The target is the DUF2249 domain-containing protein.

Target sequence: MAQENIELSEKPGDSGCACGHHHVEFPELDVQQIPGEVRHATIFGALEAIQPGRGLIIRTTHDPIPLLQQLGQRHPGKYNMEYLERGPQQWRIQFTLA

Starting minibinder: QNFLDKIIDFIEKEFKKVVSLIDDPDIQKSLKKMFKTIKIYVKNNPSISDSLKILLLKGFYYFAMLVLEDEREKQQ

Co-folded model of the target and the binder:
């Protein structure tokens, strides 16, 4: 498999980036691949399970504003949220513990 | 792989303990079905890293704990 699979970070054929940045090695979850009946519960639960020093990247086809609002209401100030990509093809959002 | 299977079995055991504390049998049945769905999904997707498989299953265990907490709050 070419490492572009569903649940891993995808490199869309780009190998030419020369920035000196070290990017996140956290697991990336493609939410569209989670069975629909368990998708919301699985994502919310996975975010709840993040341990100190760990993180999770959520990859979606839309800006997941309702999820972000629900998370912020239930756990004010618990997460750092960073958009790694803001569409239009996909959104990638990194969650770590604050 | 046997190590991952042991971790999955442990998470499933803890999940079942939480579900057994939930009073509503329809909620119990739904949670068990959902966990089975997630377990099959991660086991049938070899491209999912072991750490992500564990996170998804632990996450669903924590979701079951939230459901139990919500049920207890309503019974006050």
């Amino acid at each position: 498999m070419a490492q572009e699979n569903i649940e891993l970070s995808e490199k869309p054929g780009d190998s030419g980036c020369a920035c000196g940045h070290h990017h996140v090695e956290f697991p990336e979850l493609d939410v569209q691949q989670i069975p629909g009946e368990v998708r919301h519960a699985t994502i919310f639960g996975a975010l709840e399970a993040i341990q100190p020093g760990r993180g999770l990247i959520i990859r979606t086809t839309h800006d997941p504003i309702p999820l972000l609002q629900q998370l912020g209401q239930r756990h004010p100030g618990k997460y750092n949220m960073e958009y790694l990509e803001r569409g239009p093809q996909q959104w990638r959002i990194q969650f770590t513990l604050a | 792989q046997n190590f991952l299977d042991k971790i999955i079995d442990f998470i499933e055991k803890e999940f079942k303990k939480v579900v057994s504390l939930i009073d509503d049998p329809d909620i119990q049945k739904s949670l068990k079905k959902m966990f089975k769905t997630i377990k099959i999904y991660v086991k049938n997707n070899p491209s999912i890293s072991d750490s992500l498989k564990i996170l998804l299953l632990k996450g669903f265990y924590y979701f079951a704990m939230l459901v139990l907490e919500d049920e207890r709050e309503k019974q006050q």

All structures, and the effect of each sequence change, are computed rather than measured.

## Variant 1: position 59

The change is G to M at position 59; predicted binding is diminished relative to the starting design, our first baseline. G59, in binder helix 3, grazes target G45, A46 and A49. The variant has no reliable placement, suggesting that the helices lie too close here to admit methionine.

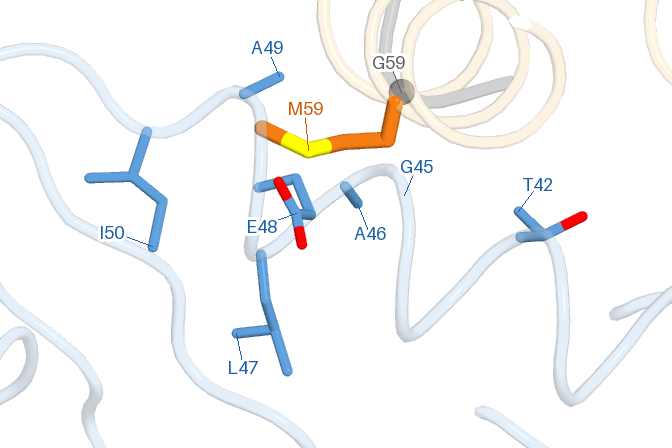
G to M at position 59, overlaid on the baseline pose near target G45, A46 and A49, with the old residue gray, the new orange and the target blue. Throughout, dashed lines are the polar contacts of just the one model drawn; the text goes by what most predictions agree on, which may be fewer bonds.

## Variant 2: position 55

If you change L to A at position 55, predicted binding goes down. Leucine rests against target A46, A49 and L56. Alanine is probably too short to cover this hydrophobic patch, and the pose becomes uncertain.

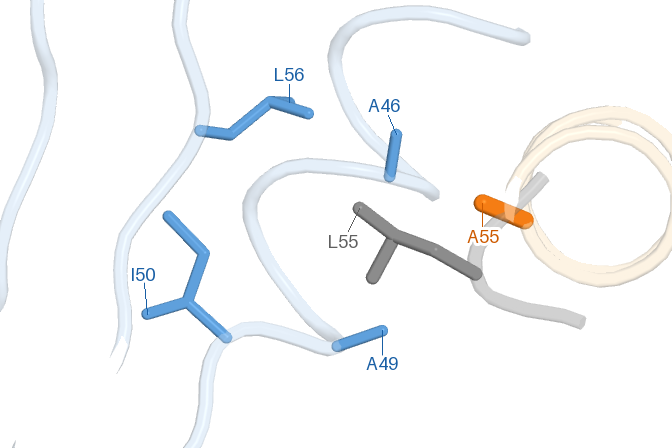
L to A at position 55, near target A46, A49 and L56.

## Variant 3: positions 37, 41, 48

With T to H at position 37, Y to L at 41 and I to M at 48, the binder is predicted to underperform the baseline. In binder helix 2, T37 and Y41 together cover target Q33, I34, P35 and V38. Disturbing them may explain why no clear pose emerges, though neither change is isolated.

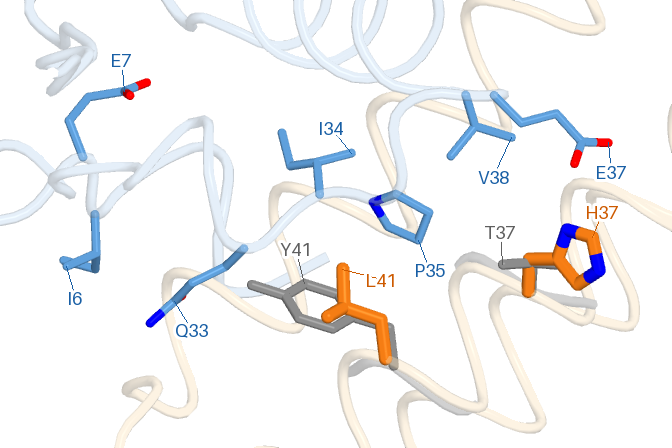
Y to L at position 41 and T to H at 37, near target Q33, P35 and V38.

## Variant 4: positions 41, 55, 56, 70

Computationally, the binder carrying Y to E at position 41, L to F at 55 and 56, and D to S at 70 binds far less favorably than the baseline. It finds no dependable pose. Glutamate sacrifices the ring lying against target P35, and the phenylalanines may crowd target L29, T42 and A46.

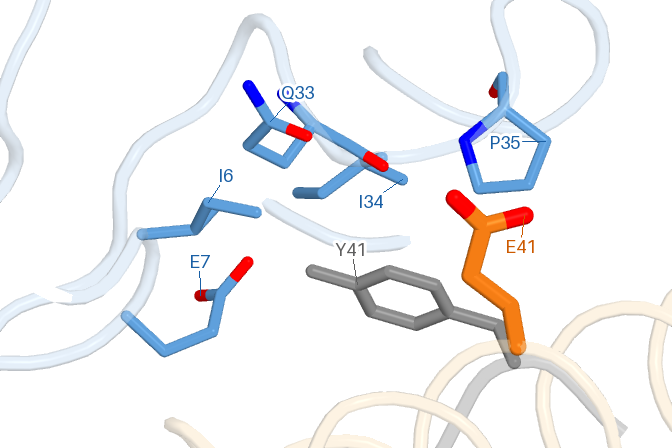
Y to E at position 41, overlaid on the baseline pose near target Q33, I34 and P35.

## Variant 5: position 70

The binder bearing D to N at position 70 is predicted to perform much like the baseline, which is retained. Neutral asparagine loses the salt bridge to target R74, so that pairing appears dispensable here.

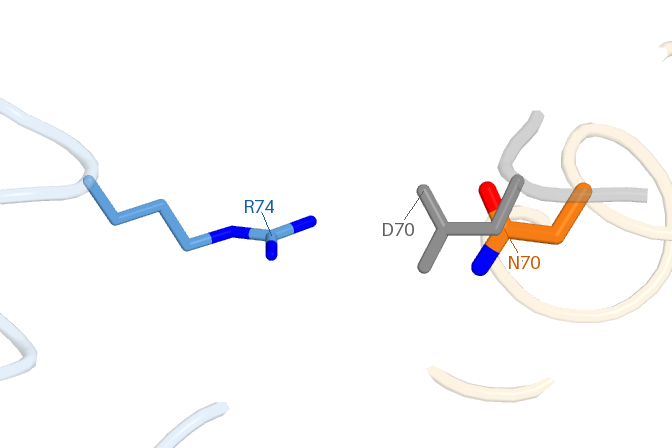
D to N at position 70, near target R74.

## Variant 6: positions 38, 47, 48, 56

Against the target, the variant with I to F at position 38, S to L at 47, I to K at 48 and L to S at 56 is predicted to perform worse. Its placement is unclear. Binder I38 and L56 normally meet target V38 and L29, respectively, so added bulk or lost hydrophobic surface could be responsible.

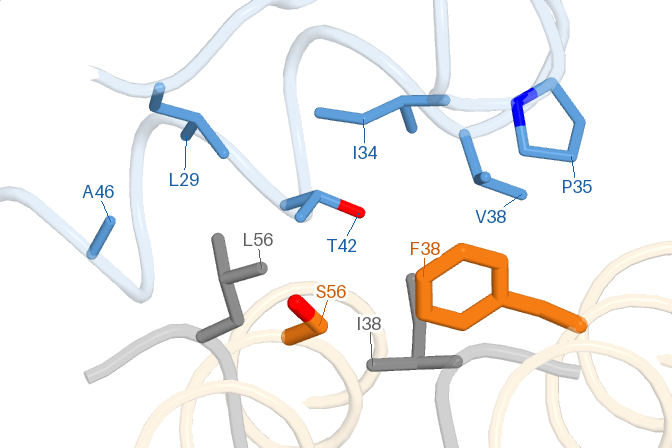
L to S at position 56 and I to F at 38, near target L29, V38 and T42.

## Variant 7: position 51

The change is S to E at position 51; predicted binding is enhanced, making this the baseline. Serine has no lasting partner, whereas the longer, negative glutamate forms a salt bridge with target R54. That plausibly drives the gain, even though binder I38 loses contact with target V38.

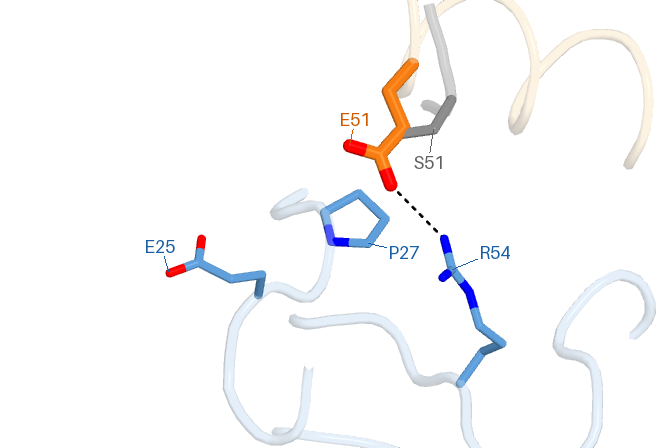
S to E at position 51, near target E25, P27 and R54.

## Variant 8: positions 38, 41, 51, 63

If you change I to V at position 38, Y to I at 41, E to R at 51 and F to L at 63, predicted binding drops sharply. No reliable pose remains. Arginine may repel target R54, while the smaller side chains may loosen packing on target P35, A41 and T42.

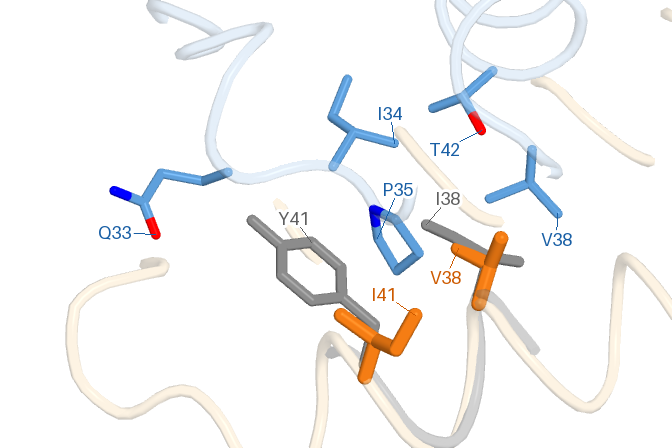
Y to I at position 41 and I to V at 38, overlaid on the baseline pose near target P35, V38 and T42.

## Variant 9: positions 41, 52, 66

With Y to H at position 41 and L to I at both 52 and 66, the binder is predicted to outperform the baseline and replaces it. Histidine keeps a ring against target P35 and adds a hydrogen bond to the target's Q33 backbone. Binder I66 reaches target F44 as well as E48, while I52 only brushes the surface that leucine packed against.

Elsewhere, binder I38, L55 and L56 gain hydrophobic contacts, but T37 leaves target V38 and binder E51 loses its salt bridge. No single change can take the credit.

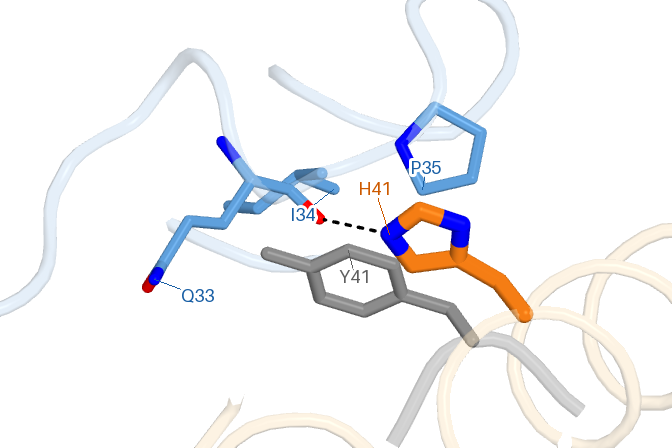
Y to H at position 41, near target Q33, I34 and P35.

## Variant 10: positions 38, 52, 60

Computationally, the binder carrying I to R at position 38, I to L at 52 and F to L at 60 binds far less favorably. Its pose is unresolved. Earlier baselines tolerate L52, so likelier causes are a charge against target V38 or loss of the ring on target A41.

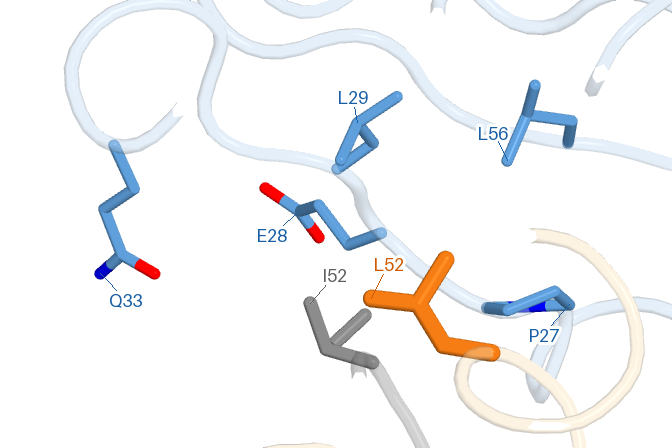
I to L at position 52, near target P27, E28 and L29.

## Variant 11: position 70

The binder bearing D to T at position 70 is predicted to underperform the baseline. The salt bridge to target R74 disappears, but asparagine loses it harmlessly in an earlier background, so contacts alone do not explain this. Threonine, branched near the backbone, may suit the helix poorly.

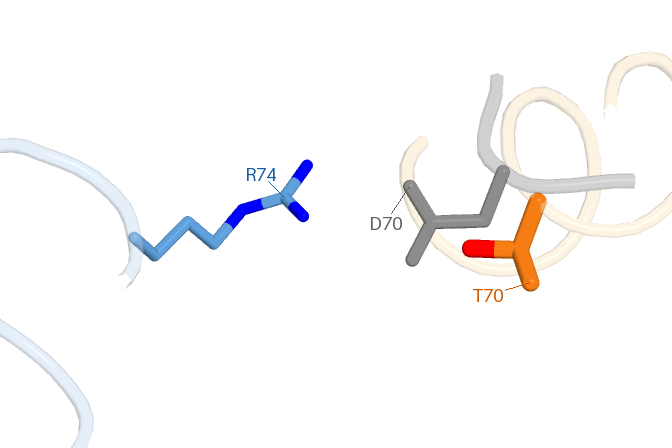
D to T at position 70, near target R74.

## Variant 12: positions 37, 38, 41, 63

Against the target, the variant with T to I at position 37, I to K at 38, H to F at 41 and F to Y at 63 is predicted to perform far worse. It cannot be placed reliably. Possible causes include lysine's charge beside target V38 and loss of histidine's hydrogen bond, which phenylalanine cannot make.

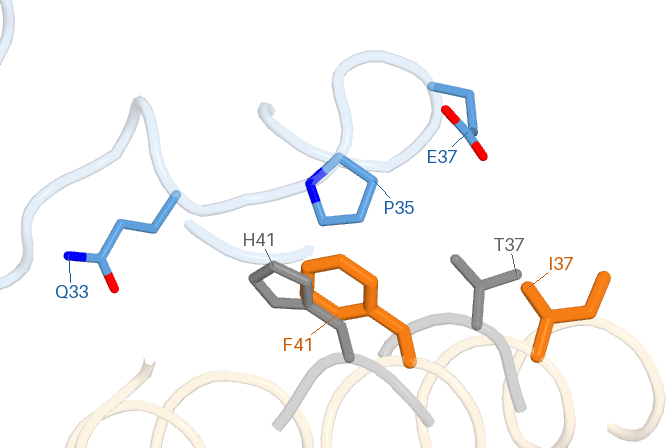
H to F at position 41 and T to I at 37, near target Q33, P35 and E37.

## Variant 13: position 66

The change is I to V at position 66; predicted binding is roughly preserved, and the baseline keeps I66. Valine still meets target F44 and E48 and adds R74, while binder L55 loses target L29. The smaller side chain seems sufficient.

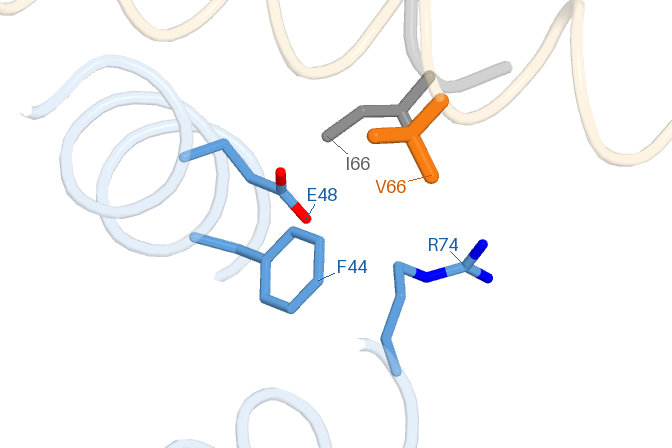
I to V at position 66, near target F44, E48 and R74.

## Variant 14: position 58

If you change K to I at position 58, predicted binding goes up greatly, giving a new baseline. Lysine has no persistent contact and isoleucine merely grazes target A49, so contacts explain little. Replacing a charge beside the hydrophobic interface may help.

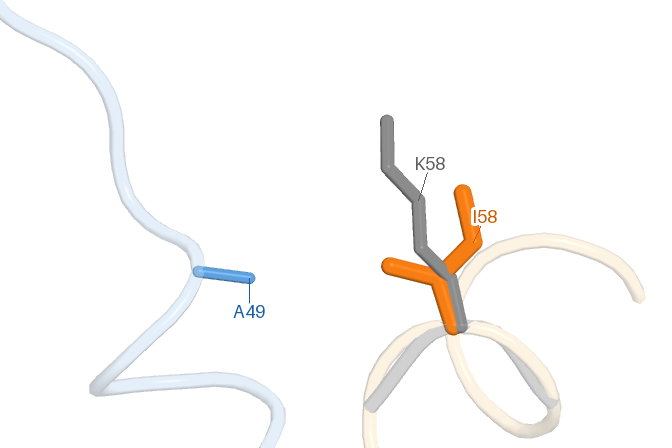
K to I at position 58, near target A49.

## Variant 15: positions 34, 41, 51, 60

With M to I at position 34, H to F at 41, E to F at 51 and F to R at 60, the binder is predicted to fall far below the baseline. No clear pose emerges. Charge replaces a hydrophobic ring against target A41, and the hydrogen-bonding histidine is gone; either could contribute.

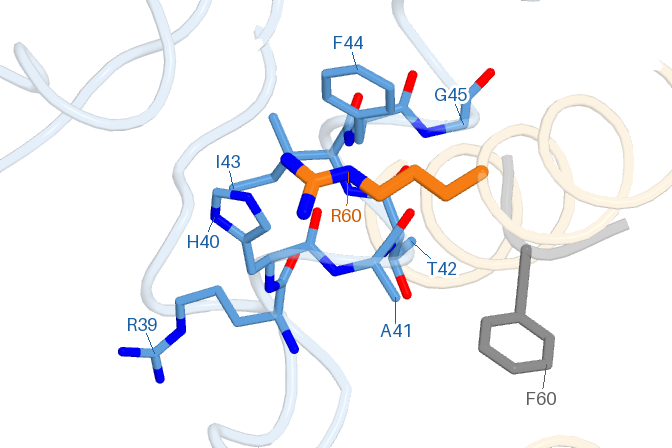
F to R at position 60, overlaid on the baseline pose near target A41 and T42.

## Variant 16: positions 38, 56, 60

Computationally, the binder carrying I to V at position 38, L to I at 56 and F to Y at 60 binds far less favorably. The original residues cover target L29, I34, V38, A41 and T42. That such conservative changes together leave the pose uncertain suggests this surface is sensitive to shape.

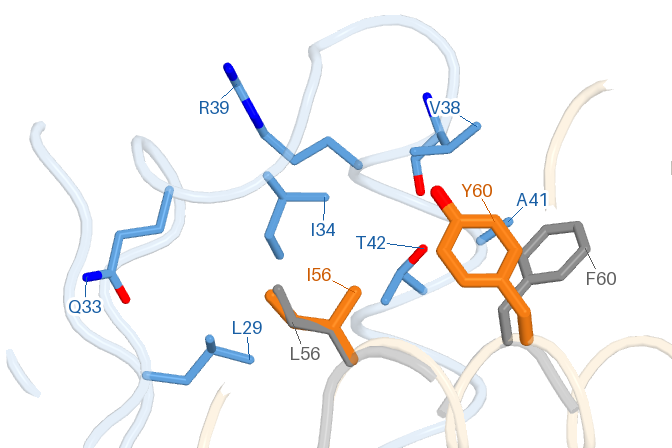
L to I at position 56 and F to Y at 60, overlaid on the baseline pose near target L29, A41 and T42.

## Variant 17: positions 29, 33, 54, 56

The binder bearing K to R at positions 29 and 33, I to T at 54 and L to M at 56 is predicted to outperform the baseline and takes its place. Binder R33 gains a salt bridge to target E37. Flexible M56 keeps leucine's contacts with target L29, I34 and T42 and adds Q33. Binder R29 and T54 have no regular target partners, but individual contributions cannot be separated.

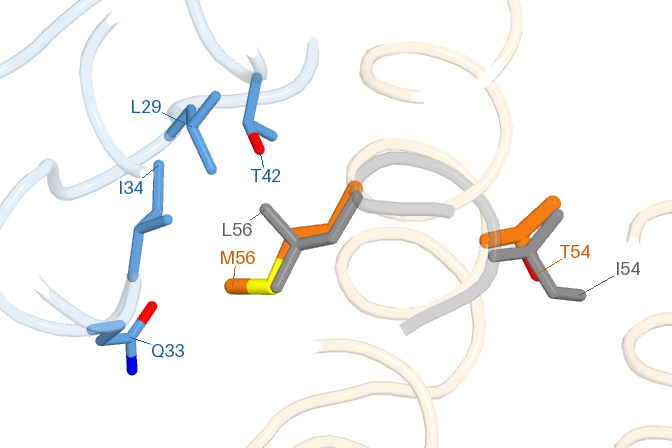
L to M at position 56 and I to T at 54, with target L29, Q33, I34 and T42.

## Variant 18: position 38

Against the target, the variant with I to F at position 38 is predicted to perform far worse. Isoleucine nestles against target V38. The larger, rigid ring probably cannot fit there, and no dependable pose remains.

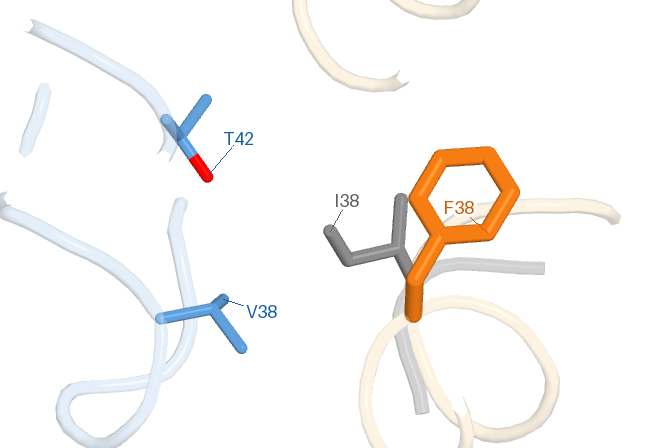
I to F at position 38, near target V38 and T42.

## What the predictions favor

Variant 17 is the best overall, with predicted binding far better than the starting design's.

Final sequence: QNFLDKIIDFIEKEFKKVVSLIDDPDIQRSLKRMFKTIKIHVKNNPSISDEIKTLMLIGFYYFAMIVLEDEREKQQ

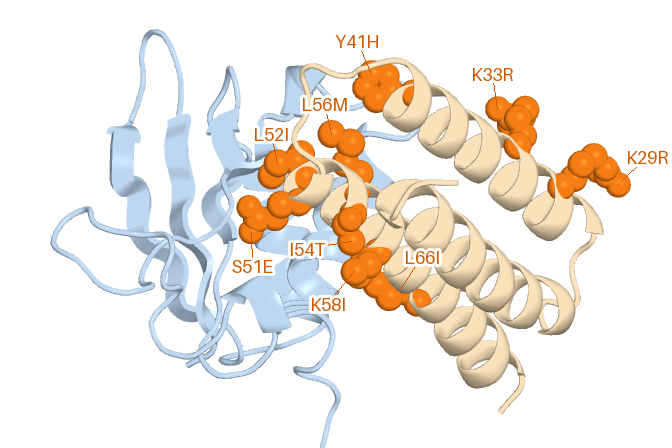
The final complex, with the target pale blue, the binder pale orange and changed side chains as orange spheres.

The predictions favor a closely fitted hydrophobic face on binder helix 3. Binder L55 and M56 cover the patch around target L29, F60 and F63 lay rings on target A41, and binder Y62 and I66 meet target E48. Valine also serves at 66. Isoleucine is strongly preferred to lysine at 58, and glycine is preferred to methionine at 59.

On helix 2, they favor hydrophobic M34 and I38 against target V38. The best design also has polar R33 and T37 facing target E37, and H41 bonded to the target backbone, though none is tested alone. Glutamate at binder position 51 helps when introduced, but its salt bridge does not persist.

The predictions argue against extra bulk at binder positions 38 and 59, shortening at 55 and threonine at 70. Less certainly, because the evidence comes from combined changes, they also disfavor positive charge at 38 or 60.